# Editing a minibinder against a Glossina chromo domain-containing protein

A phenylalanine sits among glutamates on a helix of the target, a chromo domain-containing protein from Glossina.

Target sequence: MENLDENPQEYIVERVEGKRIVDGRVQYLLKWSGYDSSANTWEPVENLNCPDLVARFEETAFENEFLDEIEAESRQGLEPLKILGLTLIQKRLIFLMQWKDEEGLSFLTAAEAYSKYPQLVIKFYEERVMWDSDEEDDDAQSDNRFEI

Starting 64-residue minibinder: PSSRTFKRVVRKLAKIIAKVFKRRGIKSEEKIEQIAKELFDMFGMSESEFKKFLRFVFKEIRKQ

The two are predicted to dock like this:
């Protein structure tokens, strides 16, 4: 007869899919390897032993909300003037837009910039093309400084 | 050309990420500093520039 009531099962966490606060305490929604999402459970943080997966979830969730915040800023009533620069934030191309109200700045994802302001993107790149330069790899464009 | 513009960009970014930190309920100063550092290593920021940026982030978080 097998004793299953405290069976040493190794339930393997596949990933963290959610976070909530219950009575001031943090819980994470765990997806279990080998089970579909209907078997997900909310677990208090003190029961977890998957710190790398929690960290990955938190990083991804922060990144998504950061990008959402960038895109959620209202562009209503703003008239575009020019793209001032380009940077990488969390491995994504992010453009810096200046609006005609000179104090207006916005970060734009590449998807938004290409879709809504393609001519300004083209002009930004044209202004930074080195004409008649030697054919070199452009190492300066890969640095992590914001180029303006 | 760009020291003033870079400061404006840093301040704008600090406001955005402070809003996200507040919405996600991230309050540990250690965790805030870690995330902010990862975001800003890509700017080539000096240690003193990062410390100023981080002060703006905390200032924005404390608003309200």
């Amino acid at each position: 007869m097998e004793n299953l009531d405290e069976n040493p099962q190794e339930y393997i966490v596949e990933r963290v899919e959610g976070k909530r606060i219950v009575d001031g305490r943090v819980q994470y929604l765990l997806k279990w390897s080998g089970y579909d999402s209907s078997a997900n459970t909310w677990e208090p943080v003190e029961n977890l032993n998957c710190p790398d997966l929690v960290a990955r979830f938190e990083e991804t969730a922060f990144e998504n909300e950061f990008l959402d915040e960038i895109e959620a800023e209202s562009r209503q009533g703003l008239e575009p003037l020019k793209i001032l620069g380009l940077t990488l934030i969390q491995k994504r191309l992010i453009f810096l837009m200046q609006w005609k109200d000179e104090e207006g700045l916005s970060f734009l994802t590449a998807a938004e910039a290409y879709s809504k302001y393609p001519q300004l993107v083209i002009k930004f790149y044209e202004e930074r093309v080195m004409w008649d330069s030697d054919e070199e790899d452009d190492d300066a464009q890969s640095d992590n400084r914001f180029e303006i | 050309p760009s020291s003033r513009t870079f400061k404006r960009v840093v301040r704008k970014l600090a406001k955005i990420i402070a809003k996200v930190f507040k919405r996600r309920g991230i309050k540990s100063e250690e965790k805030i500093e870690q995330i902010a550092k990862e975001l800003f290593d890509m700017f080539g920021m000096s240690e003193s520039e990062f410390k100023k940026f981080l002060r703006f982030v905390f200032k924005e978080i404390r608003k309200q």

Everything said here about structures and binding comes from computation rather than measurement.

That phenylalanine, target Phe62, meets the binder's first two helices. Each mutant edits the best design so far, initially the starting binder, and is compared with it.

## Isoleucine in place of Thr5, leucine in place of Arg8, glutamate in place of Lys12

What do these edits do to affinity?

Prediction: They lower it.

On the first helix, Lys12 pairs with target Glu73 and hydrogen-bonds to target Leu105's backbone. Glutamate loses both links and probably repels Glu73. Leu8 also gives up a hydrogen bond, so blame may be shared.

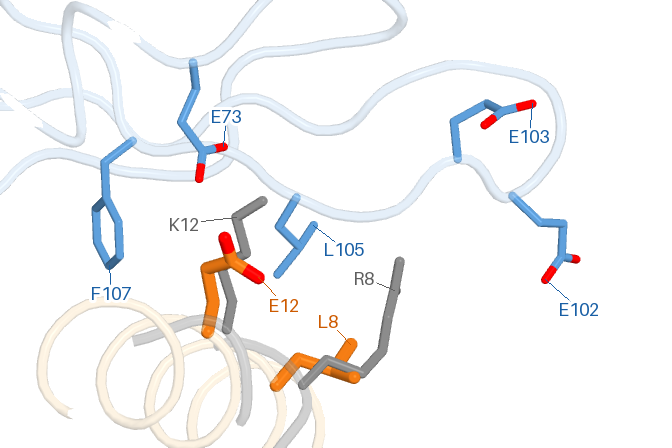
Glutamate in place of Lys12 and leucine in place of Arg8 (old gray, new orange), with target Glu73, Glu102 and Leu105 (blue). The close-ups each come from a single predicted structure, whose polar contacts are dashed; the discussion ignores those that don't recur across predictions.

## Isoleucine in place of Ser2, arginine in place of Gly44

Are these loop edits likely to hurt the interaction?

Prediction: Yes, they likely hurt it.

Ser2 rests against target Ile148, whereas neither new residue finds a lasting partner. Binder Arg8 also loses its hydrogen bond to target Glu102.

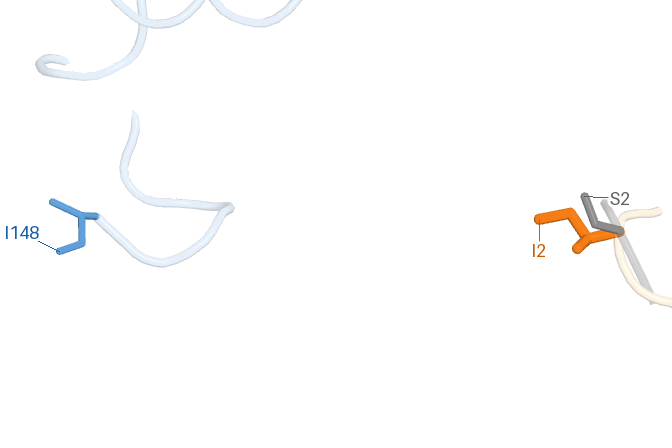
Isoleucine in place of Ser2, with target Ile148.

## Phenylalanine in place of both Arg8 and Met42

What happens to binding in this mutant?

Prediction: It probably deteriorates.

Phe8 still meets target Leu105, but its ring cannot replace arginine's hydrogen bond to target Glu102. On the second helix, Phe42 only grazes target Leu88, apparently offering little compensation.

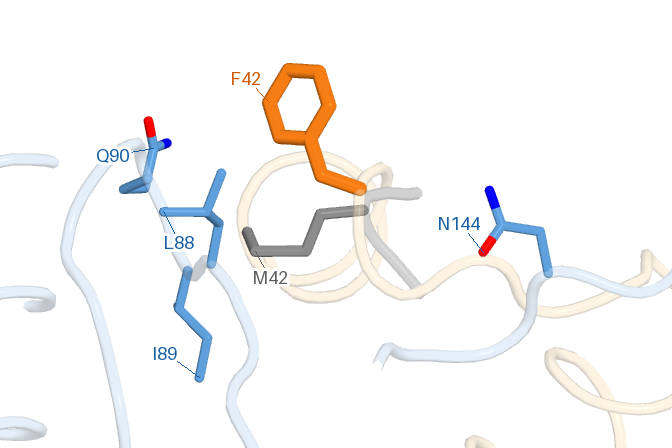
Phenylalanine in place of Met42, with target Leu88 and Ile89.

## Arginine in place of Ile16, lysine in place of Arg23

Do these edits improve the binder?

Prediction: It appears not; binding worsens greatly.

No reliable pose emerges. Ile16 lies against target Phe66, Glu69 and Phe107, a largely aromatic patch that plausibly resists charge. Arg23's salt bridge to target Glu69 is also at stake.

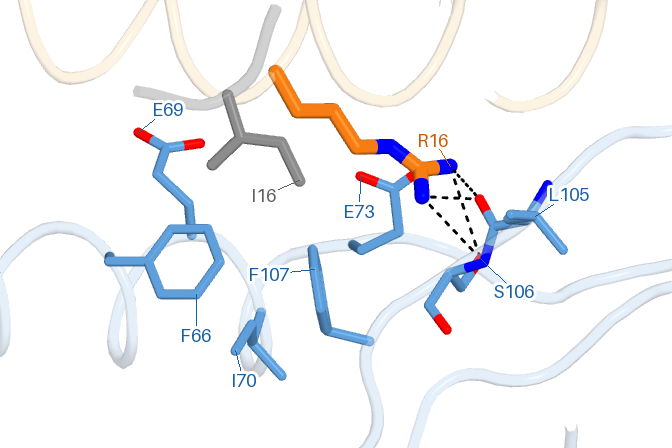
Arginine in place of Ile16, with target Phe66, Glu69 and Phe107.

## Isoleucine in place of Thr5, arginine in place of Gln34, phenylalanine in place of Leu39

Do these edits tighten or loosen the modelled complex?

Prediction: They tighten it greatly.

Leu39 reaches only target Phe62, while Phe39 adds target Glu63 and Phe66, suggesting that the ring fills the space better. Position 5 moves from target Ile148 to Leu84, and Arg34 has no consistent partner. No edit earns sole credit, and all three carry forward.

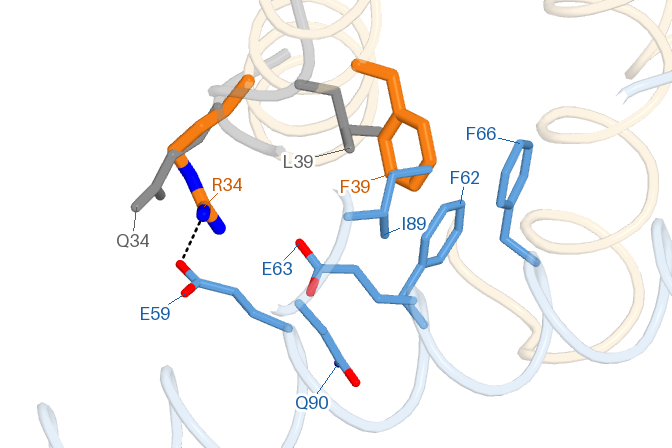
Phenylalanine in place of Leu39 and arginine in place of Gln34, with target Phe62, Glu63 and Phe66.

## Histidine in place of Arg23, threonine in place of Phe39, asparagine in place of Phe43

What does this combination do to affinity?

Prediction: It lowers it.

The binder shifts, with Thr39 leaving the target's phenylalanines for its Gln90 and Asn43 disengaging. His23 trades salt bridges with target Glu65 and Glu69 for a hydrogen bond to Glu65. The new polar links seem poor compensation.

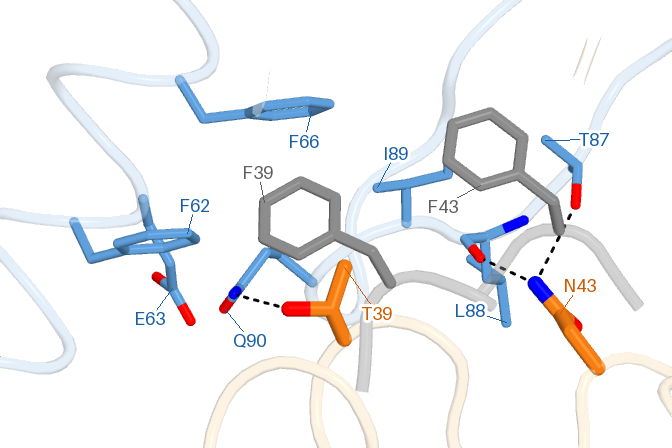
Threonine in place of Phe39 and asparagine in place of Phe43, with target Phe62, Phe66 and Gln90.

## Methionine in place of Pro1, lysine in place of Glu38

Is this pair likely to hurt the interaction?

Prediction: No, it should actually help.

On the second helix, Glu38 faces the like charges of target Glu59 and Glu63. Lysine forms salt bridges with both, the likely source of the gain since position 1 stays unengaged. Both edits carry forward.

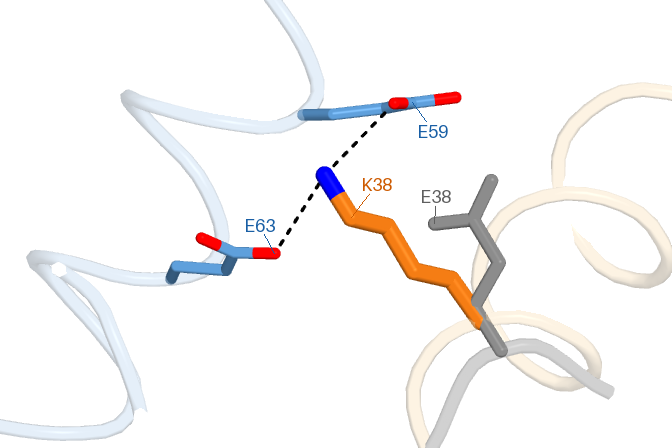
Lysine in place of Glu38, with target Glu59 and Glu63.

## Glutamine in place of Arg8, glutamate in place of Lys19, proline in place of Phe39

What happens to binding with these edits?

Prediction: It probably deteriorates sharply.

The binder cannot be placed with confidence. The edits remove positive partners for target Glu102 and Glu69, while proline takes away the aromatic ring and may distort the second helix.

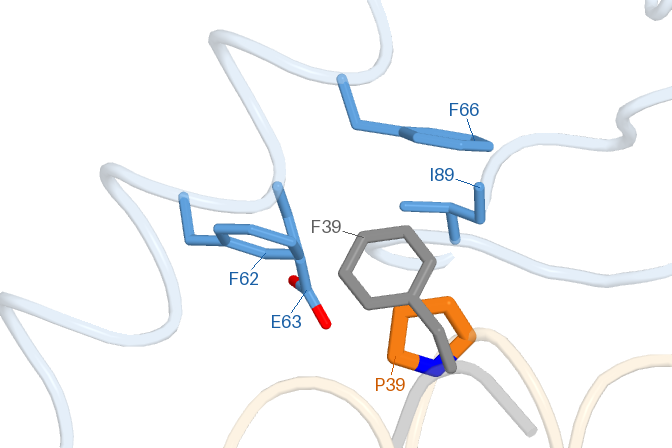
Proline in place of Phe39, with target Phe62 and Phe66.

## Phenylalanine in place of Met1, methionine in place of Arg34, tyrosine in place of Phe43

Is this mutant an improvement?

Prediction: It appears not; binding is far worse.

Phe43 sits against target Thr87 and Phe107, which tyrosine only brushes, perhaps because its hydroxyl fits poorly. Binder Lys38 also loses its bridge to target Glu63. Phe1's new contact with target Leu96 does not compensate.

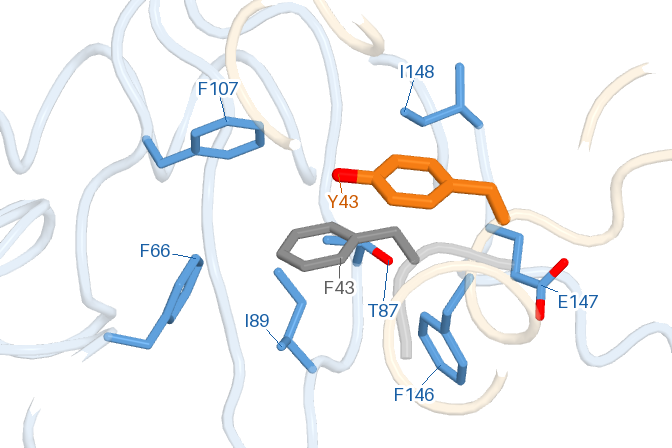
Tyrosine in place of Phe43, with target Thr87 and Phe107.

## Glutamine in place of both Val20 and Arg23, serine in place of Gly44

Does the modelled complex tighten or loosen?

Prediction: It loosens greatly.

No dependable arrangement appears. Likely causes are a polar group where Val20 meets target Phe62, and the removal of Arg23's charge beside target Glu65 and Glu69.

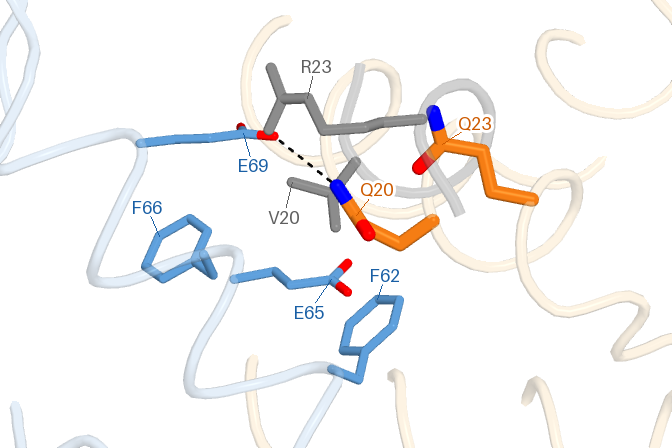
Glutamine in place of Val20 and Arg23, with target Phe62, Glu65 and Glu69.

## Glutamine in place of Ile35, glutamate in place of Lys38, tyrosine in place of Phe43

What do these edits do to affinity?

Prediction: They lower it steeply.

Gln35 still touches target Phe62, but Glu38 forfeits the bridges to target Glu59 and Glu63. Tyr43 again merely skims the target, though its effect is not isolated.

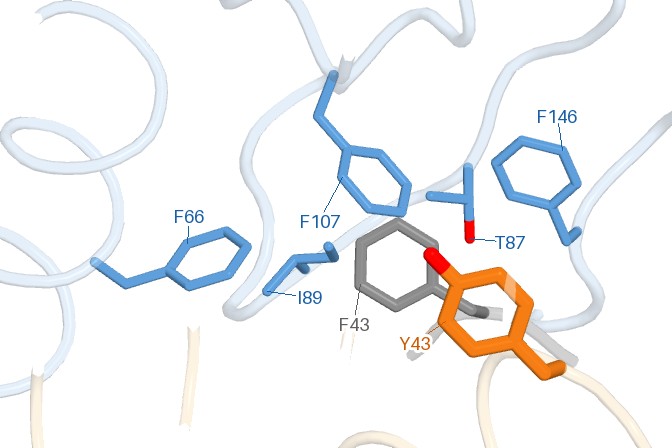
Tyrosine in place of Phe43, with target Thr87, Ile89 and Phe107.

## Glutamate in place of Phe39, aspartate in place of Gly44

Would you expect these edits to hurt the interaction?

Prediction: Yes, probably severely.

Position 39 loses target Phe66 and brings negative charge beside target Glu63, which probably outweighs a new hydrogen bond to target Gln90. Asp44 finds no stable partner.

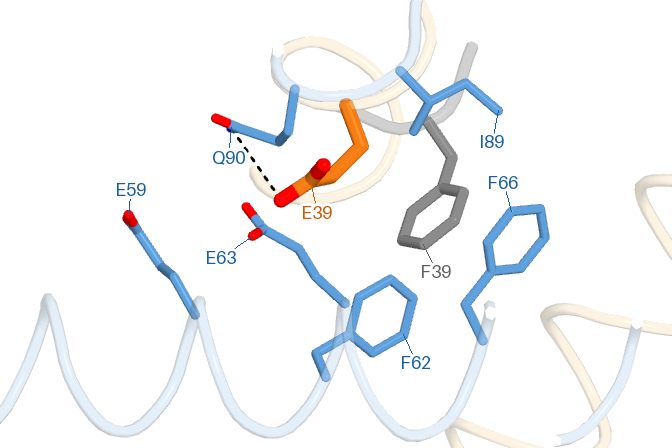
Glutamate in place of Phe39, with target Glu63, Phe66 and Gln90.

## Valine in place of Met1, lysine in place of Val20, leucine in place of Met42

What happens to binding here?

Prediction: It probably deteriorates badly.

The pose becomes uncertain. Lysine may be unwelcome against target Phe62, despite the nearby acids. Replacing Met42 may also disturb its contact with target Ile89 and its backbone hydrogen bond to target Thr87.

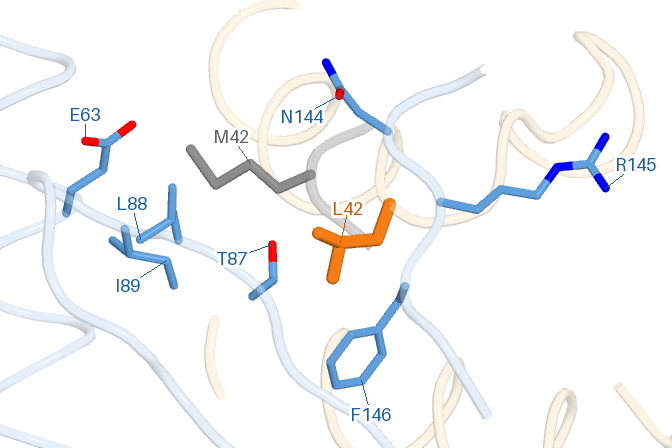
Leucine in place of Met42, overlaid on the earlier design's pose, with target Thr87 and Ile89.

## Alanine in place of Val20, serine in place of Arg23, leucine in place of Ile35

Is the binder improved?

Prediction: Apparently not; binding worsens greatly.

Ser23 hydrogen-bonds to target Glu65, but arginine's bridges to that residue and target Glu69 vanish. Ala20 keeps valine's neighbors, presumably covering them less fully, and Leu35 still meets target Phe62.

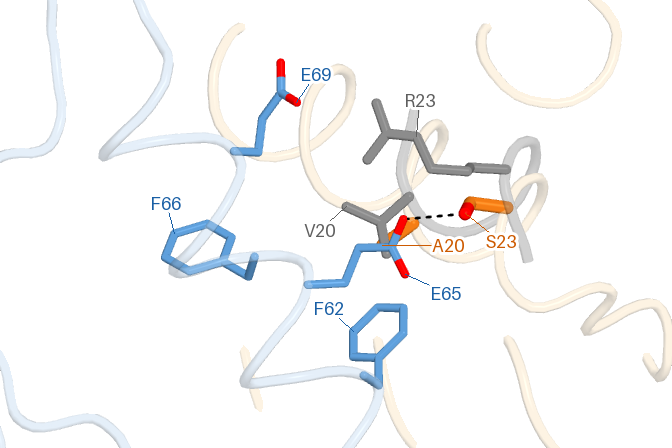
Alanine in place of Val20 and serine in place of Arg23, with target Phe62, Glu65 and Glu69.

## Methionine in place of Ile17, isoleucine in place of Val20, leucine in place of Lys31

Do these edits tighten or loosen the modelled complex?

Prediction: They tighten it.

The larger Ile20 extends valine's reach to target Phe66 and Glu69, and Leu31 newly engages target Ala55 and Glu58. Met17 keeps target Phe62 but loses Phe66. Broader packing plausibly explains the gain, and all three edits carry forward.

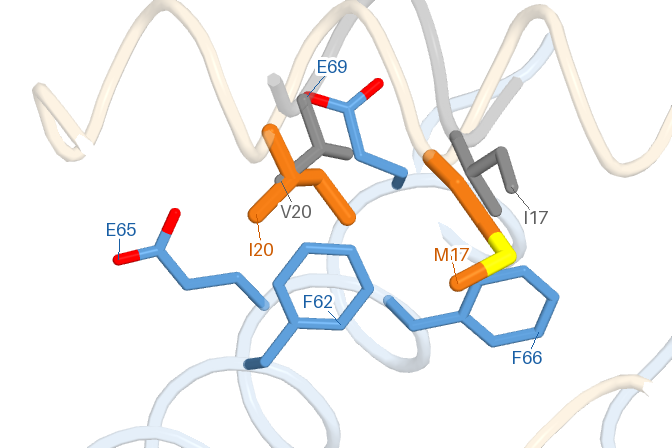
Isoleucine in place of Val20 and methionine in place of Ile17, with target Phe62, Phe66 and Glu69.

## Glutamate in place of both Arg4 and Lys12, leucine in place of Gly25

What does this combination do to affinity?

Prediction: It lowers it.

Position 4 loses its bridge to target Glu102, and Glu12 again confronts target Glu73. These charge reversals probably outweigh Leu25's new contact with target Ile21.

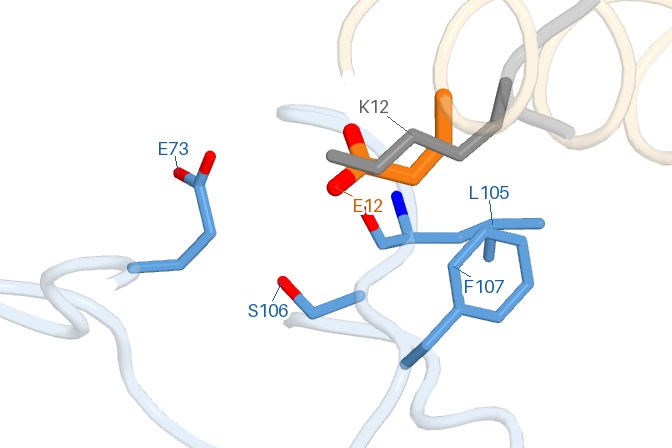
Glutamate in place of Lys12, with target Glu73, Leu105 and Phe107.

## What this target wants

The best design overall is the mutant that introduces Met17, Ile20 and Leu31 while inheriting Met1, Ile5, Arg34, Lys38 and Phe39. It is predicted to bind far better than the start, through a confidently modelled interface.

Final sequence: MSSRIFKRVVRKLAKIMAKIFKRRGIKSEELIERIAKKFFDMFGMSESEFKKFLRFVFKEIRKQ

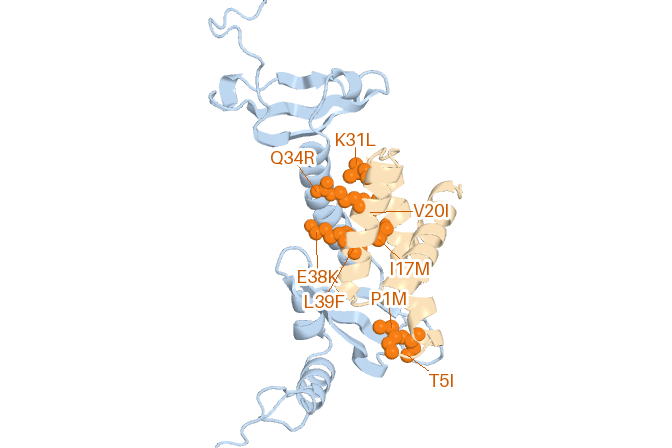
The final complex, target pale blue and binder pale orange, with side chains that differ from the start as orange spheres.

The predictions favor a nonpolar center over target Phe62, Phe66 and Phe107. The binder supplies aliphatic side chains at 13, 16, 17, 20 and 35, and phenylalanines at 21, 39 and 43.

Around it, they favor positive charge: binder Lys12 for target Glu73, binder Lys19, Arg23 and Arg24 for the target's Glu58, Glu65 and Glu69 cluster, and binder Lys38 for target Glu59 and Glu63.

They disfavor glutamate at binder positions 12, 38 and 39, polar or charged side chains in the center, alanine at 20, proline at 39, tyrosine at 43, and replacing Arg23. Because every mutant combines edits, each single-position preference remains an inference.